The target is the glucose-specific EIIA component of the bacterial phosphotransferase system (PTS), a protein that relays phosphate during sugar uptake. The binder is a nanobody, and numbering simply counts along each chain as shown.

Target: MSETLILKAPVSGVVYPLERVPDPVFAQKLVGDGLSVDPTDSCLRAPCAGEVIHVHPASHALTLRTAEGVEVLMHIGIDTVSMKGAGFTPRVKAGDRVETGAPLIDFDLDAVATQAKSLLTQIIITSL

Starting design: DVQLVESGGGSVQAGGSLRLSCAASGKSLSLYSVGWFRQAPGKEREGVAAGVVSPGLTYYADSVKGRFTVSLDNAENTVYLQMNSLKPEDTALYYCAAKPPRRFYSISPEEYDYWGQGTQVTVSS

Predicted structure:
Amino acid sequence: MSETLILKAPVSGVVYPLERVPDPVFAQKLVGDGLSVDPTDSCLRAPCAGEVIHVHPASHALTLRTAEGVEVLMHIGIDTVSMKGAGFTPRVKAGDRVETGAPLIDFDLDAVATQAKSLLTQIIITSL
Amino acid sequence: DVQLVESGGGSVQAGGSLRLSCAASGKSLSLYSVGWFRQAPGKEREGVAAGVVSPGLTYYADSVKGRFTVSLDNAENTVYLQMNSLKPEDTALYYCAAKPPRRFYSISPEEYDYWGQGTQVTVSS
């Protein structure tokens, strides 16, 4: 029994394969498969309906779980954990249910562009 | 394939701090999910922290959230558990463990393939 999950882009921008991401955890697909986006806007939005199961304390990463149990990791930029929350404002918390398009995290695109290793933002179906 | 050795345990008064180390050989911990677990006498082993540390994909049990922090020193292939504001309830034998980075947020001990020997932490009133 297989199901198709359709994800809307969680942020506007140019799509790149994960292999182009300058972090081997993502580029080697160690935490799962997906793609990356070079963002042109500053609001990460829900790619599908689901429950927010984790928002990292630095607010640079968030995981959704769908009703079918599929987990979608969204990680804004590379080395953005080192910004310690500066430039990130979560709009949700763990336990919240969201619909496709719901705002999840606002981020300061200029701050990430200047302080992080990369703006490339990962959208990953994590391994079950 | 991966050998883990914990250190840094000891005795401390409530409110104090300790830093545990988990040094690894064989494979780079930056590419693994690393978990910290503890077991008090007569209790089940419980996870306190887990994740792929390098990109900041780390999760904490509610009982330690805000007090414990995981970090990685790639050059030393060592993961640390910084434990602040320690309470007597934190008294336990602490283990580090590693697994492939699947379900990297999991704190379920049965998912972990490699384990250290443990280091004792004792917190007195």

The binder's second loop, CDR2, sits at the centre of the starting interface. Its P55 rests on the target's V25 and F26, its L57 on F26, V31 and L73, and its Y59 on H54. The backbones of P55 and G56 hydrogen-bond to target histidines. To one side, L31 in CDR1 lies against the target's P24 and L30; to the other, CDR3 brings P101 to L30, R103 to L128, F104 to L73 and Y105 to E71. The effects on binding described here are plausible, but they and the structures are computed predictions, not measurements.

The first mutant carries two substitutions, P55G and Y105R. In the starting design, which is the first incumbent, P55 covers the target's V25 and F26 while its backbone hydrogen-bonds to H60 and H75; Y105 packs against E71 and hydrogen-bonds to it. The predicted effect is strongly negative, and the incumbent stays. The model settles on no reliable placement, so there are no new contacts to read. Glycine has no side chain to cover V25 and F26, which may contribute, but the pair cannot be separated.

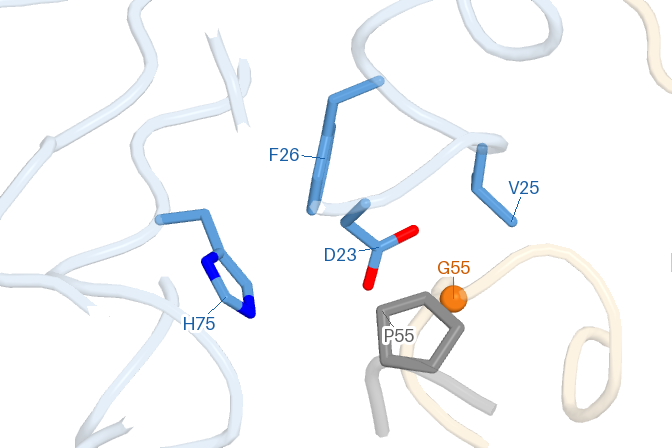
P55G laid onto the earlier design's pose, with the old binder side chain gray, the new one orange and the target's D23, V25, F26 and H75 blue. The close-ups each come from a single predicted structure, whose polar contacts are dashed; the description keeps to bonds found in a majority of the models.

Next comes S30Y, in CDR1. The incumbent's S30 makes only slight contact with the target's V25. Predicted binding is essentially unchanged, and the substitution is not carried forward. Y30 does gain contacts, lying against the target's P24 and V25 and hydrogen-bonding to D23. A larger aromatic side chain evidently fits here, but the added contacts bring no predicted benefit in this background.

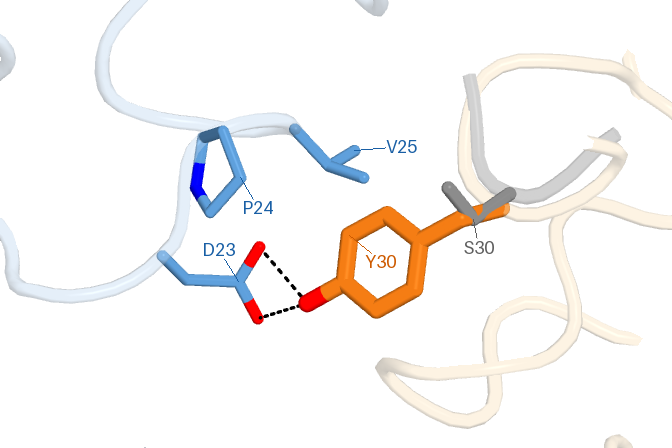
S30Y in the binder, with the target's D23, P24 and V25.

Another double mutant combines G56S and R103G. G56 offers its backbone to the target's H56 for a hydrogen bond, and R103 packs on L128. Together the substitutions are predicted to impair binding severely, so the incumbent remains. No dependable binding position emerges. Serine adds bulk where glycine had none, and glycine removes the side chain that met L128; either change could matter, and this mutant does not say which.

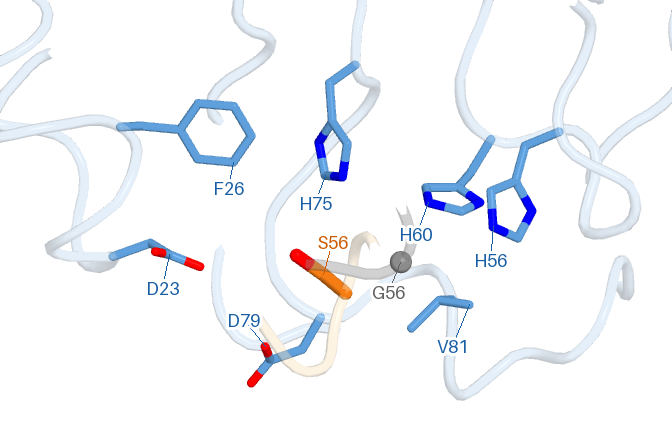
G56S in the binder, with the target's D23, F26, H56, H60, H75, D79 and V81.

L57Q swaps one side chain in the middle of CDR2. L57 nestles against the target's F26, V31 and L73, a largely hydrophobic patch. Predicted binding is greatly reduced, and the incumbent is kept. The model finds no trustworthy pose for Q57. The likely reason is polarity: glutamine's amide is a poor match for a surface that suits leucine.

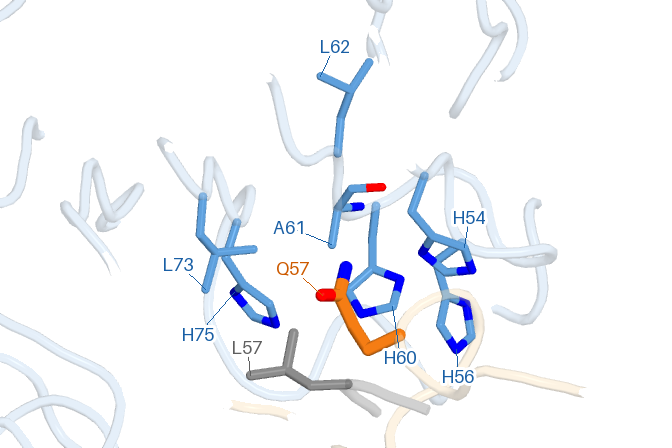
L57Q laid onto the earlier design's pose, with the target's H54, H56, H60, A61, L62, L73 and H75.

In CDR3, R102L replaces a charged side chain with a hydrophobic one. R102 lies at the margin of the interface, only grazing the target's S127 and L128. Even so, the substitution is predicted to impair binding badly, and it is dropped. L102 has no placement the model can stand behind. The old residue's slight contacts do not explain so large a loss.

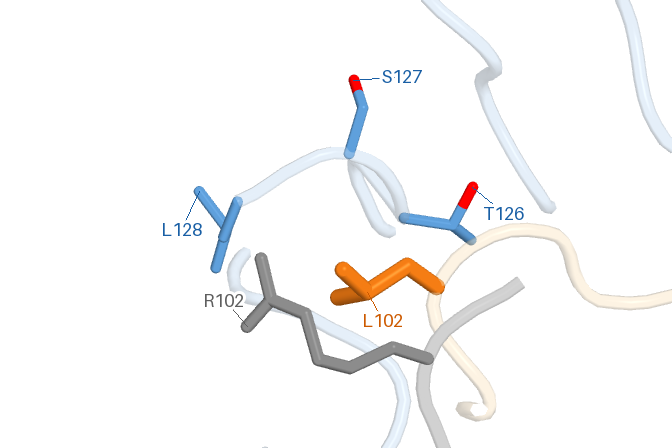
R102L in the binder, with the target's T126, S127 and L128.

Y59L changes the far end of CDR2, where Y59 packs on the target's H54. Here the predicted effect is positive, and the mutant becomes the new incumbent, carrying L59 forward. L59 still packs on H54. Nearby, the binder's Y105 gives up its hydrogen bond to the target's E71 and instead packs on H54 and hydrogen-bonds to it. The contacts suggest that position 59 does not need tyrosine's hydroxyl, though they do not clearly account for the gain.

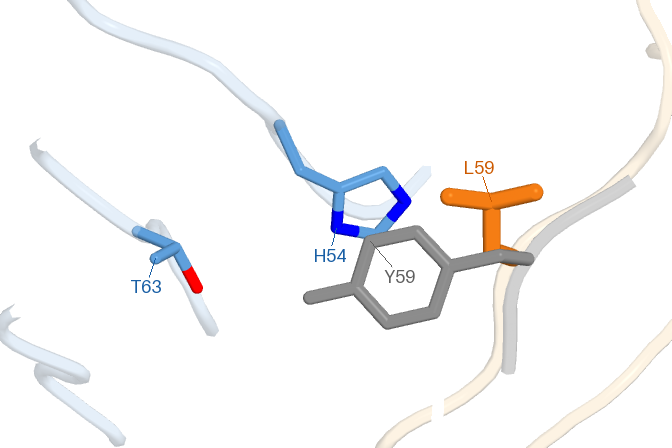
Y59L in the binder, with the target's H54 and T63.

With L59 in place, S54I and P55F are introduced together. S54 makes light contact with the target's D23, V25 and V81, whereas P55 covers V25 and F26 and hydrogen-bonds through its backbone to H60 and H75. Predicted binding drops sharply, leaving the incumbent in place. Neither new residue can be positioned with confidence. Both side chains are larger than those they replace, so crowding is a reasonable suspicion, but the blame cannot be divided.

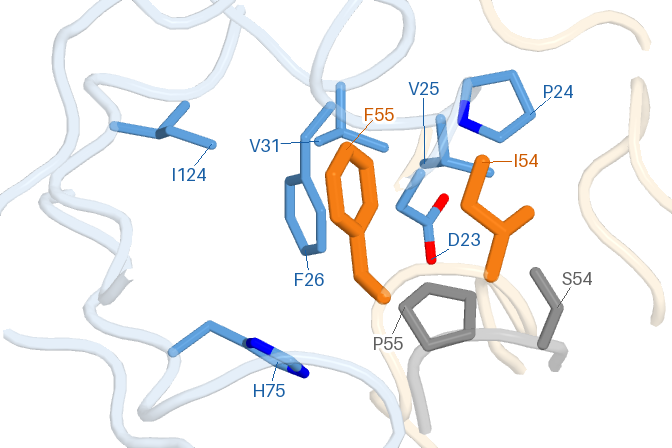
S54I and P55F laid onto the earlier design's pose, with the target's D23, P24, V25, F26, V31, H75 and I124.

P55T tests the same position alone, against the same P55 contacts. This mutant, too, is predicted to bind far more weakly than the incumbent, which survives. T55 still reaches the target's V25 and F26, and its backbone keeps the hydrogen bond to H75 but loses the one to H60. The binder's L57 also loses its contact with V31. Threonine's polar hydroxyl may suit this hydrophobic spot less well.

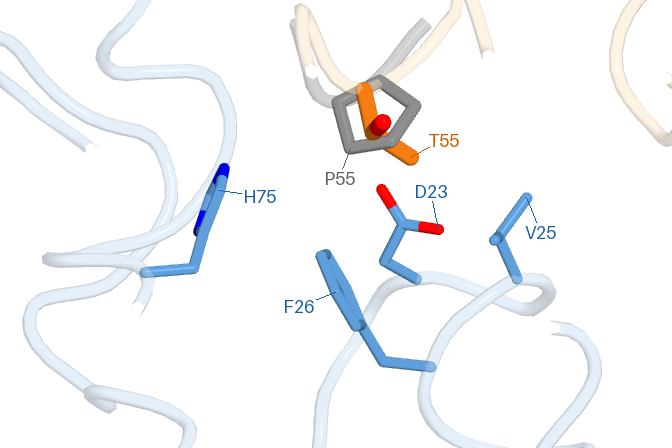
P55T in the binder, with the target's D23, V25, F26 and H75.

G56D places an acidic side chain on the neighbouring glycine, whose backbone hydrogen-bonds to the target's H56 and H60 in the incumbent. The predicted effect is strongly negative, and G56 is retained. The model offers no credible arrangement for D56. One plausible cause is charge, since the target's own acidic D79 lies in this region.

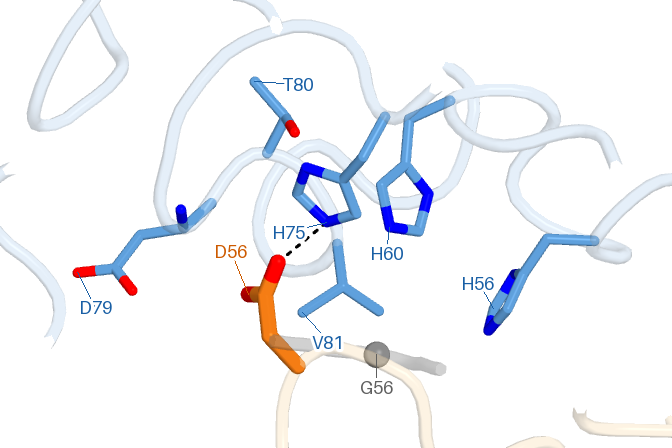
G56D in the binder, with the target's H56, H60, H75, D79, T80 and V81.

P55I returns to the position that covers the target's V25 and F26 and hydrogen-bonds through its backbone to H60 and H75. This substitution is predicted to improve binding, and I55 joins L59 in a new incumbent. I55 keeps all of those contacts. Around it, the binder's G56 loses its backbone hydrogen bond to the target's H56, while L57 leaves F26 and V31 and picks up H56. Isoleucine's hydrophobic side chain probably suits V25 and F26, although the contacts alone do not show why it outdoes proline.

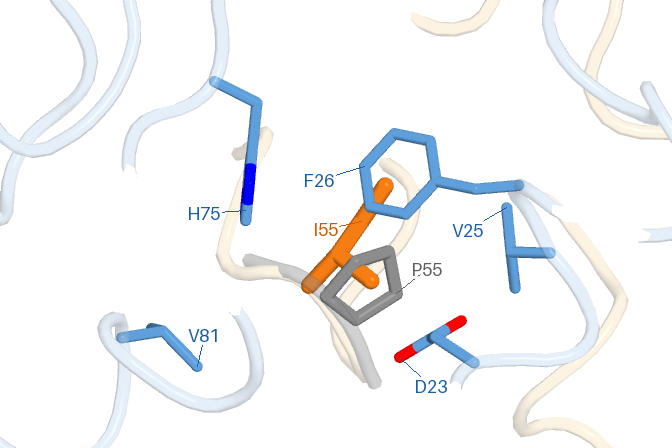
P55I in the binder, with the target's D23, V25, F26, H75 and V81.

I55W then puts a large aromatic ring at that position, replacing the isoleucine that now rests on V25 and F26. Predicted binding is much reduced, and I55 stays. W55 cannot be placed reliably. Since tryptophan is also hydrophobic, its size is the likelier problem.

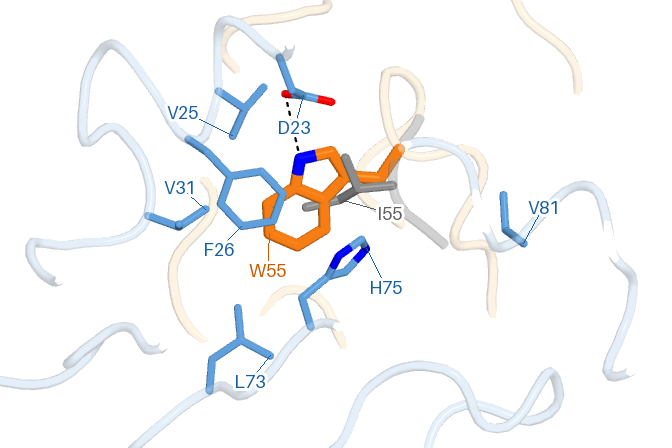
I55W in the binder, with the target's D23, V25, F26, V31, L73, H75 and V81.

S30Y now reappears, paired with L59F. S30 still only brushes the target's V25, and L59 packs on H54. The pair is predicted to improve binding, so Y30 and F59 are carried forward alongside I55. Y30 packs on the target's D23, P24 and V25 and hydrogen-bonds to D23; F59 covers both H54 and H56. The binder's F104 gains T126, while V52 loses V25 and R103 loses L128. Aromatic contact with the histidines may help, but the two substitutions are not separated in this background.

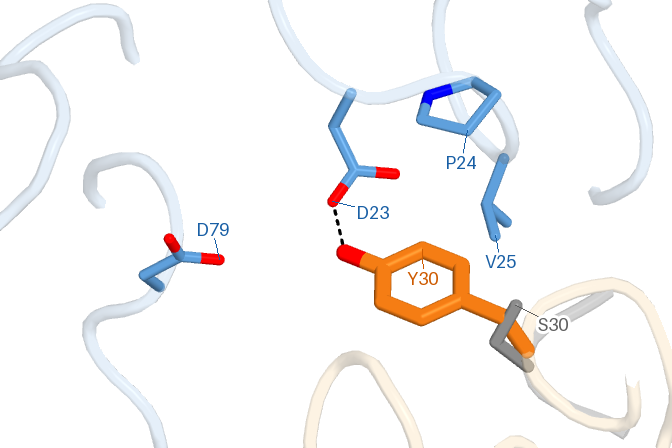
S30Y in the binder, with the target's D23, P24, V25 and D79.

The next mutant joins I55R to Y105N. I55 sits on the target's V25 and F26 with its backbone bonded to H60 and H75, while Y105 now has only marginal contact with I53 and E71. A large loss of binding is predicted, and neither substitution is kept. No firm pose is found. Arginine's charge is a poor match for V25 and F26, which may be the main fault, though N105 could contribute.

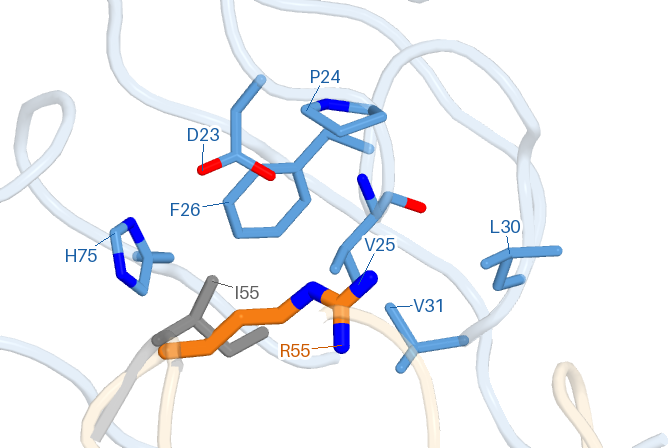
I55R laid onto the earlier design's pose, with the target's D23, P24, V25, F26, L30, V31 and H75.

F104R alters CDR3, where F104 packs on the target's V31 and T126. It is predicted to impair binding heavily, and the incumbent holds. R104 finds no lasting contact with the target, and the binder as a whole adopts a different pose. Exchanging a hydrophobic aromatic ring for a charged chain probably costs the contact with V31.

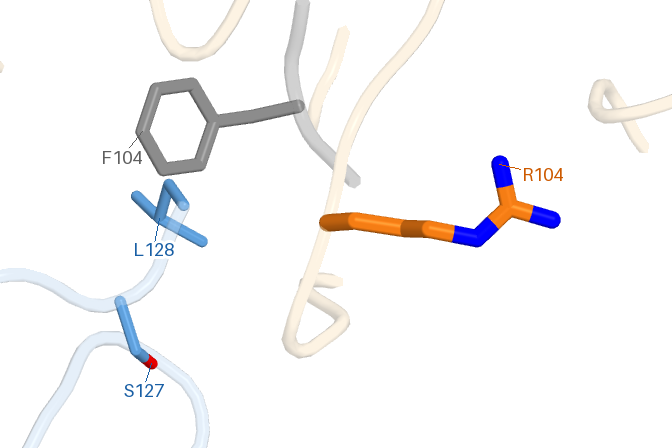
F104R, with the old binder laid onto the new pose and the target's S127 and L128 shown.

L31I and G56E are tried together. L31 packs on the target's P24 and L30; G56 lies lightly against H56, P57, H60 and V81. Predicted binding falls steeply, and the incumbent is unchanged. I31 keeps L30 but loses P24. E56 gains contacts: it packs on V81, its side chain hydrogen-bonds to V81's backbone, and its own backbone bonds to H56. Yet it also brings a negative charge close to the target's D79, a likely penalty, while I55 loses its backbone bond to H60. The share due to L31I remains unknown.

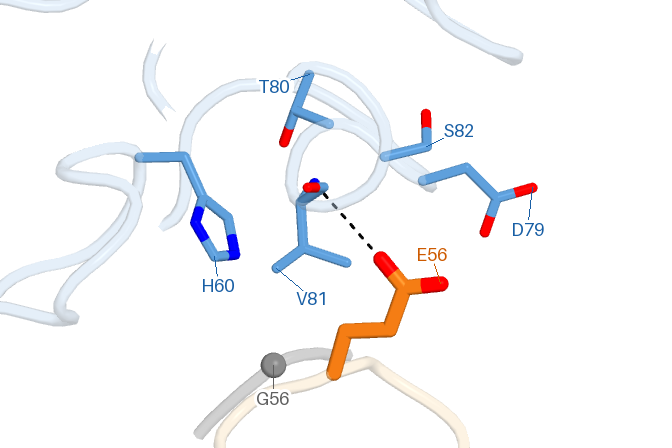
G56E in the binder, with the target's H60, D79, T80, V81 and S82.

The overall best design is therefore the incumbent carrying S30Y, P55I and Y59F, predicted to bind far better than the starting design.

Final design: DVQLVESGGGSVQAGGSLRLSCAASGKSLYLYSVGWFRQAPGKEREGVAAGVVSIGLTFYADSVKGRFTVSLDNAENTVYLQMNSLKPEDTALYYCAAKPPRRFYSISPEEYDYWGQGTQVTVSS

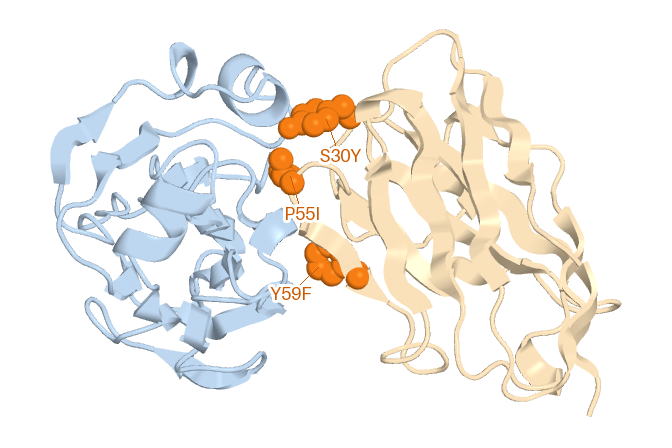
The whole final complex, with the target pale blue, the binder pale orange and the side chains that differ from the start shown as orange spheres.

For this target, the predictions favor a compact, largely hydrophobic CDR2. Position 55 faces the target's V25 and F26 and does best with isoleucine; proline serves less well, and threonine and tryptophan are each strongly disfavored alone. Glycine, phenylalanine and arginine also fail there, but only alongside other changes. Position 56 favors glycine: aspartate fails by itself, and serine and glutamate fail in pairs, so added side chains, especially acidic ones near D79, are best avoided. Position 57 favors leucine over polar glutamine. Position 59 needs a hydrophobic side chain against H54; leucine improves on tyrosine, and phenylalanine belongs to the best design, though its own share is unproven. Beyond CDR2, tyrosine at 30 can reach D23, P24 and V25, but it is neutral alone in the starting background. Leucine at 31 meets P24 and L30, and its replacement is tested only in a failing pair. In CDR3, phenylalanine at 104 should stay hydrophobic beside V31, and R102 is worth keeping even though its few contacts do not explain why.